Designing a minibinder against a polyhydroxyalkanoic acid system protein

The surface we are covering belongs to a polyhydroxyalkanoic acid system protein from a Cellvibrionales bacterium. It is assembled from helices, strands and loops, with leucines, valines and a phenylalanine lying among charged side chains. Our binder is a helical protein of 86 residues. All the structures and outcomes come from a prediction model, so real binding may differ.

Here is the target: MPTIRLNKKHSKSPSEIRALTEQLAQLLQQKFQLKPKENNNTLTFKRLDMSGKLCLLPNEVVVTVKTGLLTGALTPVVEAELKQTLDKYLT

And here is the starting binder: HESEEEEEEEKEEIYEKYENVKFLISLFRRAGGASGKIRRAVRREILKLIREFAEEARAHSEVREEFMKLAKELMEELVEAMKKNS

Predicted structure:
Amino acid sequence: MPTIRLNKKHSKSPSEIRALTEQLAQLLQQKFQLKPKENNNTLTFKRLDMSGKLCLLPNEVVVTVKTGLLTGALTPVVEAELKQTLDKYLT
Amino acid sequence: HESEEEEEEEKEEIYEKYENVKFLISLFRRAGGASGKIRRAVRREILKLIREFAEEARAHSEVREEFMKLAKELMEELVEAMKKNS
């Protein structure tokens, strides 16, 4: 099954990371109709056979998304959106 | 107690299927940069799921009208997304 793994280094402060976590949660909800669950600086989301985790660590953001048989055709779309999002908010 | 709980679980399951299709439409709306083959494959899957949702909604007479309205909304959203990507 396809697995997307992305990481992006950053130099944001802890307060900036908290704000970014809230922004990304809102973005996932508005753009993709998701209801992400936030625990500390980690966002988890699952829809159909797609599951994802976005970890906002002190010096990098790590994103892992697994797609299954049903959502596998969408893997290139999801990866492109994640890359664009990480580049926009972390560069 | 369990009868009421089972009814609510069934409604929530059907509504989750509605939100699953809505999620796929949102991704399809953003698939403009993907190949036409991928866009057609995603569109076909969304259509399949809308039909399955509508069939399930018809089978549950107590909430049938509400869920059939949602199925119509999903089809309208797909058609609108297709205009953007065609």

At the outset, the binder's first helix supplies most of the contacts, reaching target residues that include F32, R47, L48 and L74, while its second helix meets the target's L70 and L74. Every substitution is made in the binder, and each mutant is compared with the best design so far, initially the starting one.

Following L24Q/R30Y, predicted binding to the target is reduced. The binder's L24 had rested against the target's L48, and its R30 against the target's F32 and E81, close to the like charge of K31. The mutant cannot be placed on the target with confidence. A polar amide may be a poor neighbour for leucine, but we cannot separate that from the loss of the arginine.

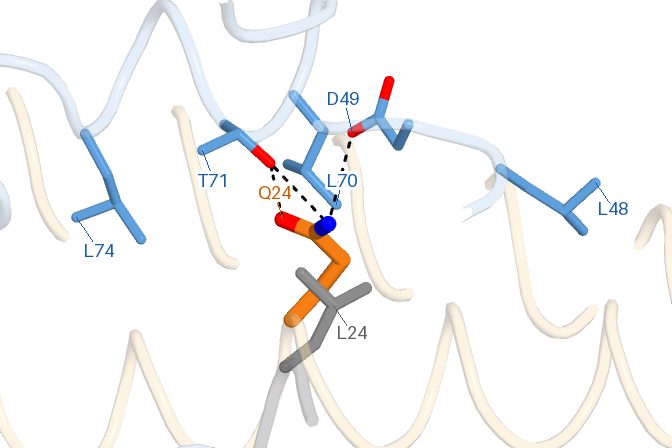
L24Q near the target's L48, L70 and L74, with the old side chain in gray, the new one in orange and target residues in blue. Throughout, dashed lines are the polar contacts of just the one model drawn; only those that persist from model to model count as bonds in the text.

N20D/A34H/L70K is binding-neutral in the prediction. Aspartate 20 turns a hydrogen bond to the target's R47 into a salt bridge. In a binder loop, histidine 34 lies against the target's P76 and V77, where alanine only grazed V77. Binder position 70 makes no lasting contact either way. The added contacts bring no net benefit, and we keep the starting design.

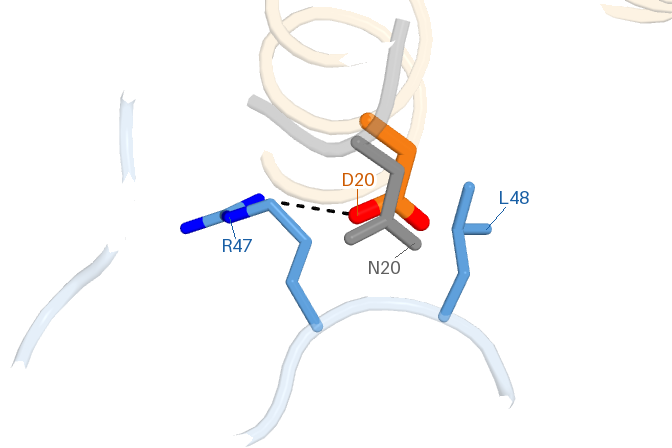
N20D beside the target's R47 and L48.

As for F23I, it weakens predicted affinity for the target. The binder's F23, on the first helix, had spread across the target's L34, R47, L48 and M50, and with isoleucine no reliable arrangement emerges. Isoleucine is hydrophobic too, so this site seems to need the reach or flat face of the ring.

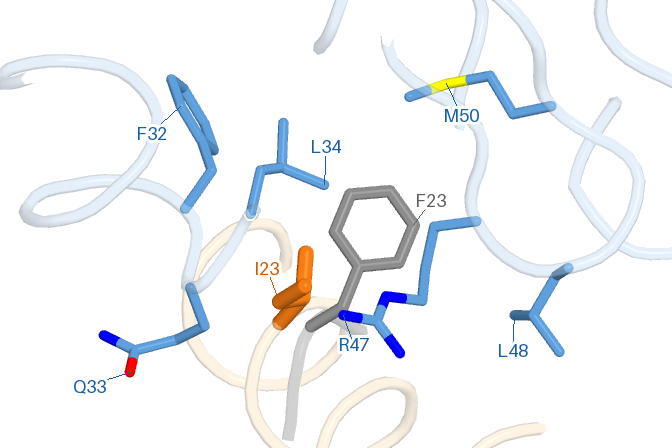
F23I overlaid on the earlier design's pose, among the target's F32, L34, R47, L48 and M50.

Modelled binding after N20D alone is on par with that of the best design so far. Again the aspartate forms a salt bridge with the target's R47 and stays against L48, and the binder's F23 also picks up the target's F32. Asparagine already hydrogen-bonded to that arginine, so perhaps the charge adds little once the cost of shedding water is paid. We leave it out.

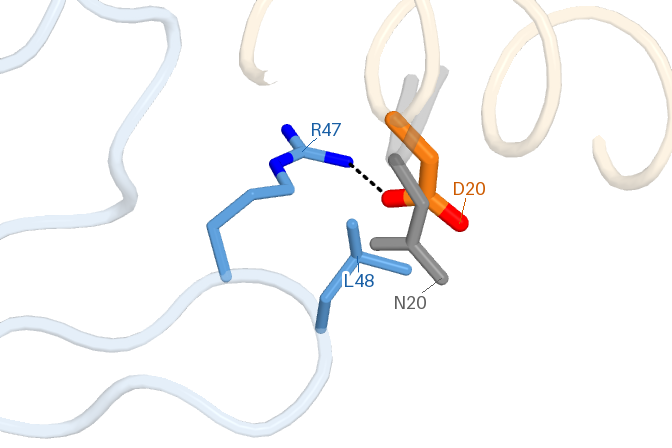
N20D with the target's R47 and L48.

With N20L, computed binding comes out weaker than for the best design so far, and the binder's placement becomes uncertain. Leucine is close to asparagine in size but cannot hydrogen-bond to the target's R47. Since asparagine and aspartate both serve here, I infer that position 20 needs a polar partner for that arginine.

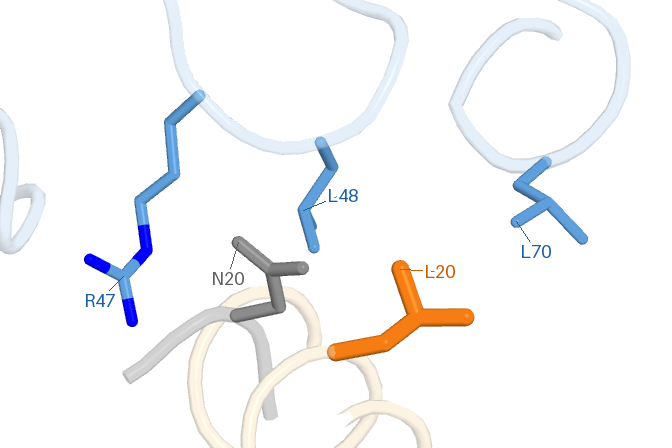
N20L near the target's R47, L48 and L70.

After F23K, the binder is expected to hold the target more loosely than the best design so far does. The model finds no convincing way to dock it. Lysine removes the ring from the target's L34, L48 and M50 and would bring a positive charge near R47, both plausible penalties.

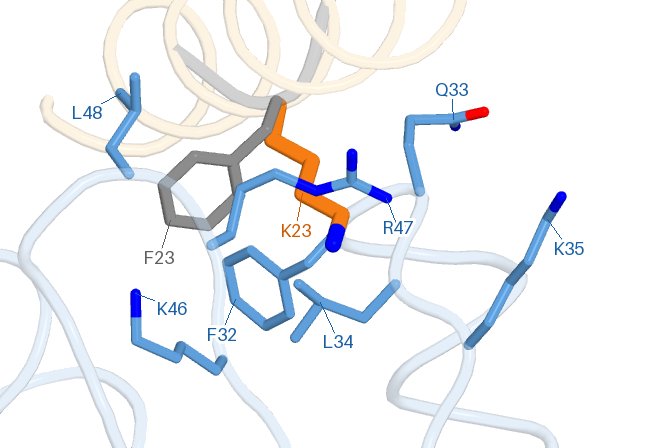
F23K superimposed on the earlier design's pose, with the target's F32, L34, K35, R47 and L48.

Following E19D/N20D/L27W, predicted binding is essentially unaltered. Residue 19 exchanges its salt bridge with the target's R47 for a backbone hydrogen bond, while aspartate 20 forms a salt bridge to that arginine. Further along the first helix, tryptophan keeps the leucine's contacts with the target's F32 and L74 and extends to V77, V78 and E81. Neighbouring contacts shift, with the binder's F23 losing the target's M50. There is room for a large ring, then, but the combination offers no advantage and is set aside.

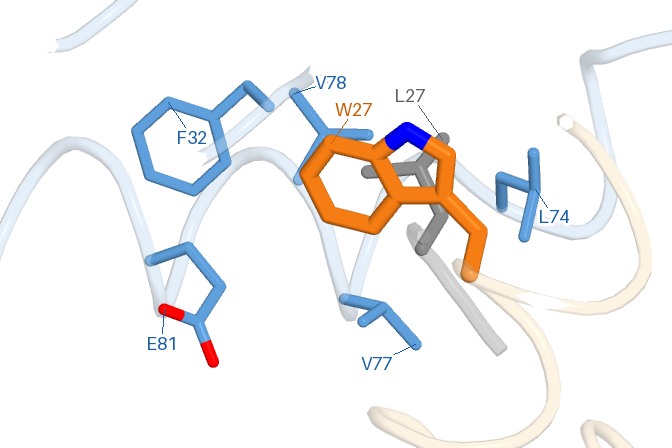
L27W among the target's F32, L74, V77, V78 and E81.

L27H is a predicted loss for binding. Leucine had nestled against the target's F32 and L74, whereas the histidine mutant has no dependable bound position. Tryptophan was accommodated in the previous mutant, so the likelier difficulty is histidine's polarity in these oily surroundings.

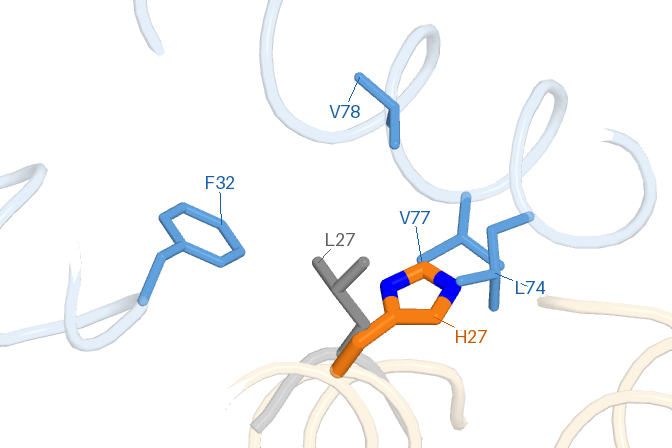
L27H placed on the earlier design's pose, near the target's F32, L74, V77 and V78.

Turning to L27Q, it weakens computed affinity, and again the complex is uncertain. Glutamine would put an amide against the target's F32 and L74, whose side chains offer no conventional hydrogen bonds. Together with histidine, this suggests that position 27 should stay hydrophobic.

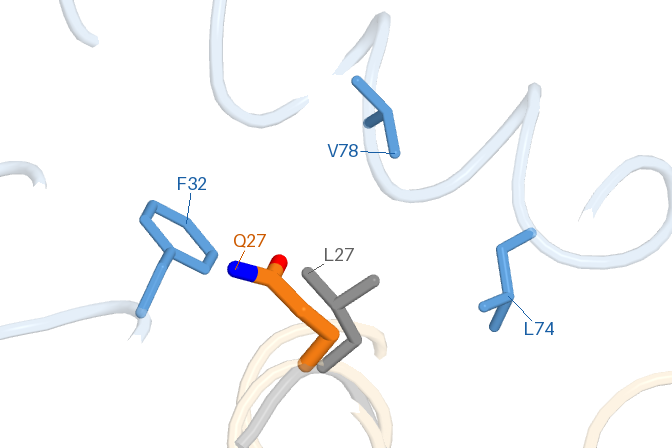
L27Q overlaid on the earlier design's pose, beside the target's F32, L74 and V78.

Predicted binding after E19Q/K22L/R30E is level with that of the best design so far. Glutamine 19 gives up the salt bridge to the target's R47 and leans on Q33, which leucine 22 touches just as lysine did. Glutamate 30 loses the target's F32 and trades a like-charge neighbour, K31, for another, E81. These charges appear negotiable, though gains and losses could be cancelling. We adopt none of the changes.

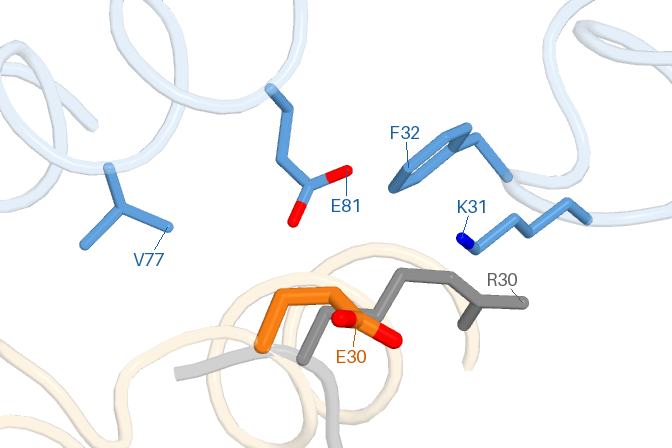
R30E near the target's K31, F32, V77 and E81.

With A54R, modelled binding comes out stronger than for the best design so far. Position 54 is on the second helix, and neither alanine nor arginine has a persistent contact with the target. The contacts do not explain this result, although an effect on the binder's own helix or overall charge is conceivable. We carry A54R forward.

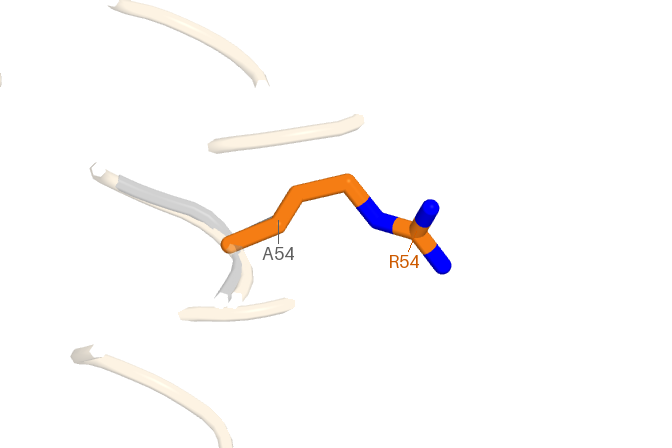
A54R with the old binder laid onto the new pose, and no target residue near enough to draw.

After E19T/F23E/R30K, the binder is predicted to hold on far more loosely than the best design so far does, and it has no credible docked position. The substitutions remove glutamate 19, which paired with the target's R47, arginine 30, which in this background paired with the target's E81, and the ring at 23. A carboxylate among the target's L34, L48 and M50 is my main suspect, given the other replacements of F23, but this mutant does not isolate it.

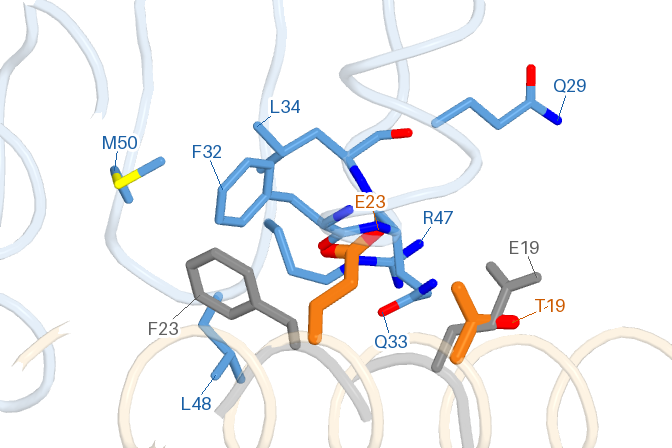
F23E and E19T superimposed on the earlier design's pose, with the target's Q33, L34, R47, L48 and M50.

Following K11E/E45L/L74A, predicted binding is enhanced. Binder positions 11 and 74 have no regular contact with the target, before or after. On the second helix, leucine 45 replaces a glutamate against the target's L70, which looks like a better chemical match. Elsewhere, the binder's L24 gains the target's L74, its L27 gains V77 and its E19 pairs with K35, while its F23 loses L48. We cannot assign the credit to one substitution, and all three go forward.

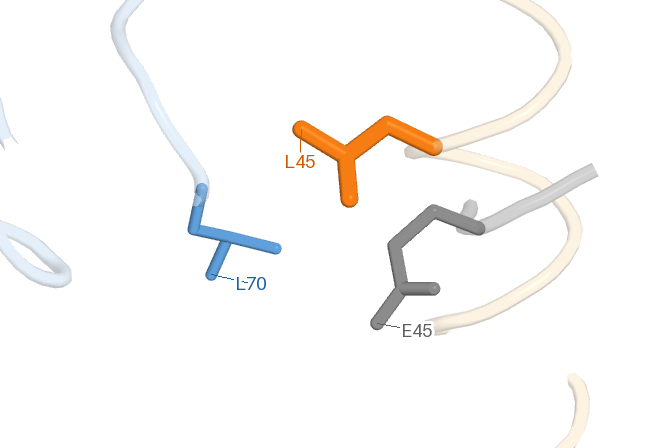
E45L next to the target's L70.

E19L/A34H is a computed gain for binding. Leucine 19 abandons salt bridges with the target's K35 and R47 to lie against Q33, and the binder's L24 slips away from the target's L74. Histidine 34 again covers the target's P76 and V77, offering a broader surface than alanine. That may help, but A34H also appeared in a neutral mutant, so the benefit could depend on leucine 19 or on the background. We keep both.

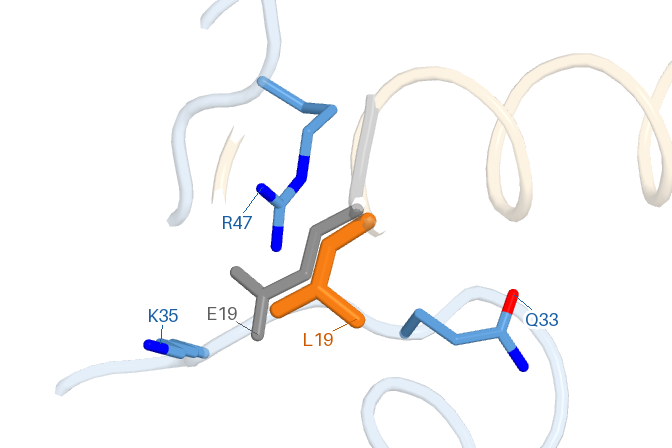
E19L near the target's Q33, K35 and R47.

As for A41I, it leaves predicted affinity about where it is. On the second helix, isoleucine makes fuller contact with the target's A73, which alanine only brushed, and the binder's F23 regains the target's L48. Perhaps a small alanine offers too little surface to reward the extra bulk. Position 41 stays as it was.

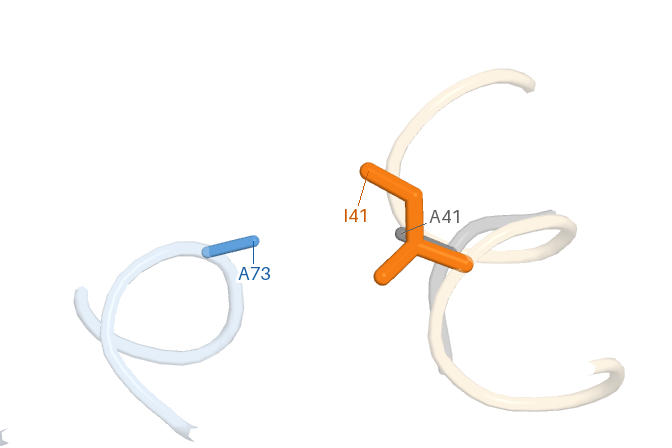
A41I beside the target's A73.

Expected binding after L27I is better than that of the best design so far. Isoleucine keeps the target's F32, L74 and V77 but lets go of V78. Meanwhile the binder's F23 and L24 both reach the target's L74, and its V42 draws back from it. The side chain is still hydrophobic and equally large, so I suspect its different branching lets the first helix settle more snugly. L27I is carried forward.

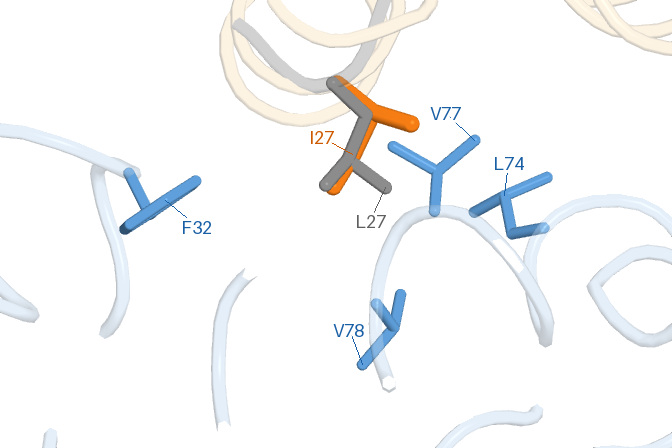
L27I among the target's F32, L74, V77 and V78.

With E5T/A71G, predicted binding comes out weaker than for the best design so far. Neither position, on the first and third helices respectively, engages the target steadily in either version, so the contacts give no explanation. Threonine and glycine both favor helices less than the residues they replace, which could unsettle the binder's fold.

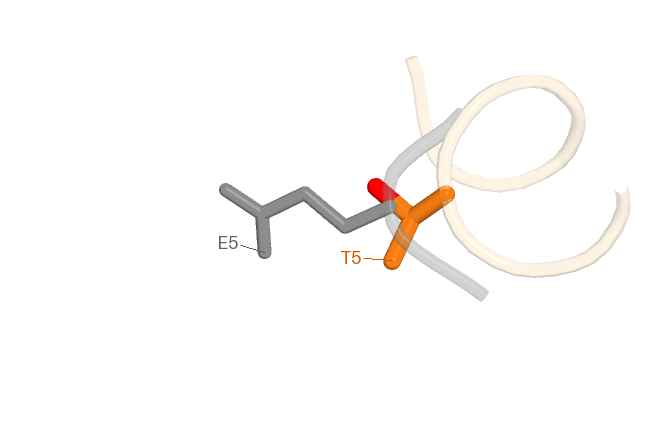
E5T, with no target residue close enough to show.

After R30D/A31F/L49V, the modelled binder holds the target far more loosely than the best design so far does. Aspartate 30 gains a salt bridge with the target's K31, but loses F32 and sits near the like charge of E81, formerly the arginine's partner. Phenylalanine 31, in the loop, presses on the target's V77, while valine 49 no longer reaches the target's L48. The binder's F23 and I27 also lose the target's L74, which its V42 and L45 take up, and its S26 loses a hydrogen bond to the target's Q33. Glutamate at 30 was tolerated in another mutant, so charge reversal alone seems insufficient as an explanation. The combination may be displacing the first helix.

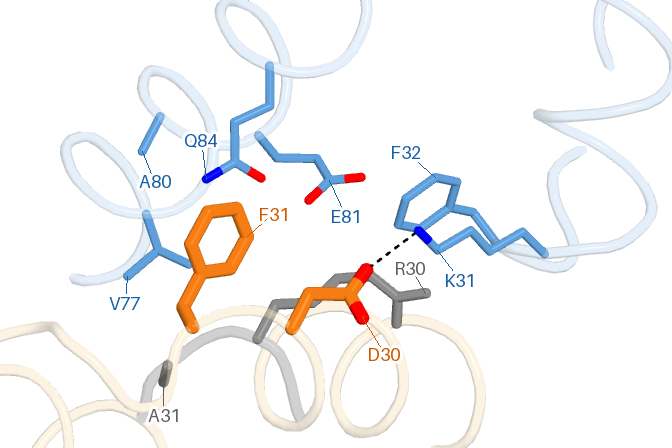
R30D and A31F near the target's K31, F32, V77 and E81.

Following I38V/V42A/S86Q, computed binding is roughly unchanged. On the second helix, valine 38 only skims the target's A73, P76 and V77, where isoleucine sat against P76. Position 42 stays in faint contact with the target's L74, and terminal residue 86 has no stable contact. The binder's F23 and L24 lose the target's L74 without an evident penalty, which cautions us against relying on that contact to explain the gain from L27I. These substitutions are not kept.

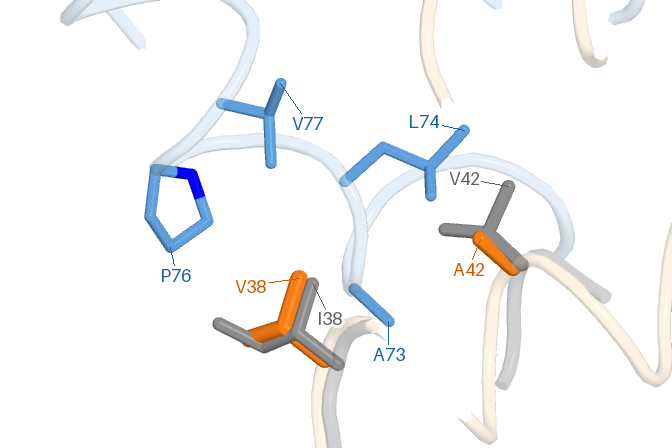
I38V and V42A near the target's A73, L74, P76 and V77.

The best design overall therefore carries K11E/E19L/L27I/A34H/E45L/A54R/L74A. It is predicted to bind far better than the starting design, and its interface is modelled with confidence.

Here is its sequence: HESEEEEEEEEEEIYEKYLNVKFLISIFRRAGGHSGKIRRAVRRLILKLIREFREEARAHSEVREEFMKLAKEAMEELVEAMKKNS

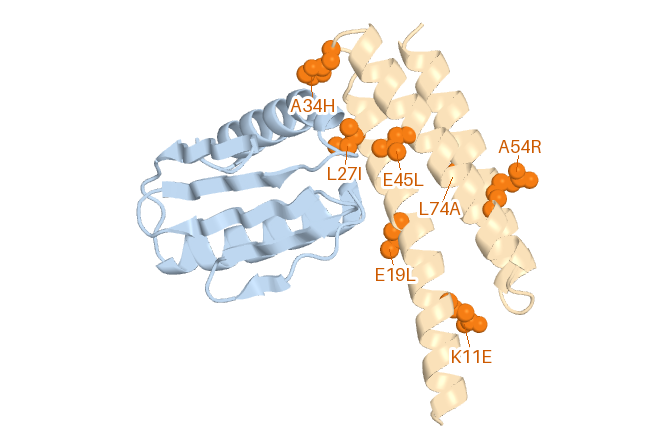
The whole final complex, with the target in pale blue, the binder in pale orange and side chains that differ from the start as orange spheres.

So what does this target want from a binder? The predictions favor a hydrophobic face on the first helix, with phenylalanine at 23 against the target's F32, L34, R47, M50 and L74, and isoleucine at 27 against F32, L74 and V77. Position 20 does best with asparagine or aspartate to meet the target's R47. In the final model, the binder's E16 pairs with the target's K35 and R47, its S26 hydrogen-bonds to Q33, and its R30 pairs with E81. With less certainty, because they were only changed in combinations, the predictions support leucines at binder positions 24 and 49 against the target's L48, leucine at 45 against L70, and histidine at 34 over P76 and V77 together with leucine at 19.

They argue against giving up the ring at 23, putting histidine or glutamine at 27, or removing the polar group at 20, and possibly against weakening the helices away from the interface. An added salt bridge or a larger contact is not enough by itself to improve predicted binding.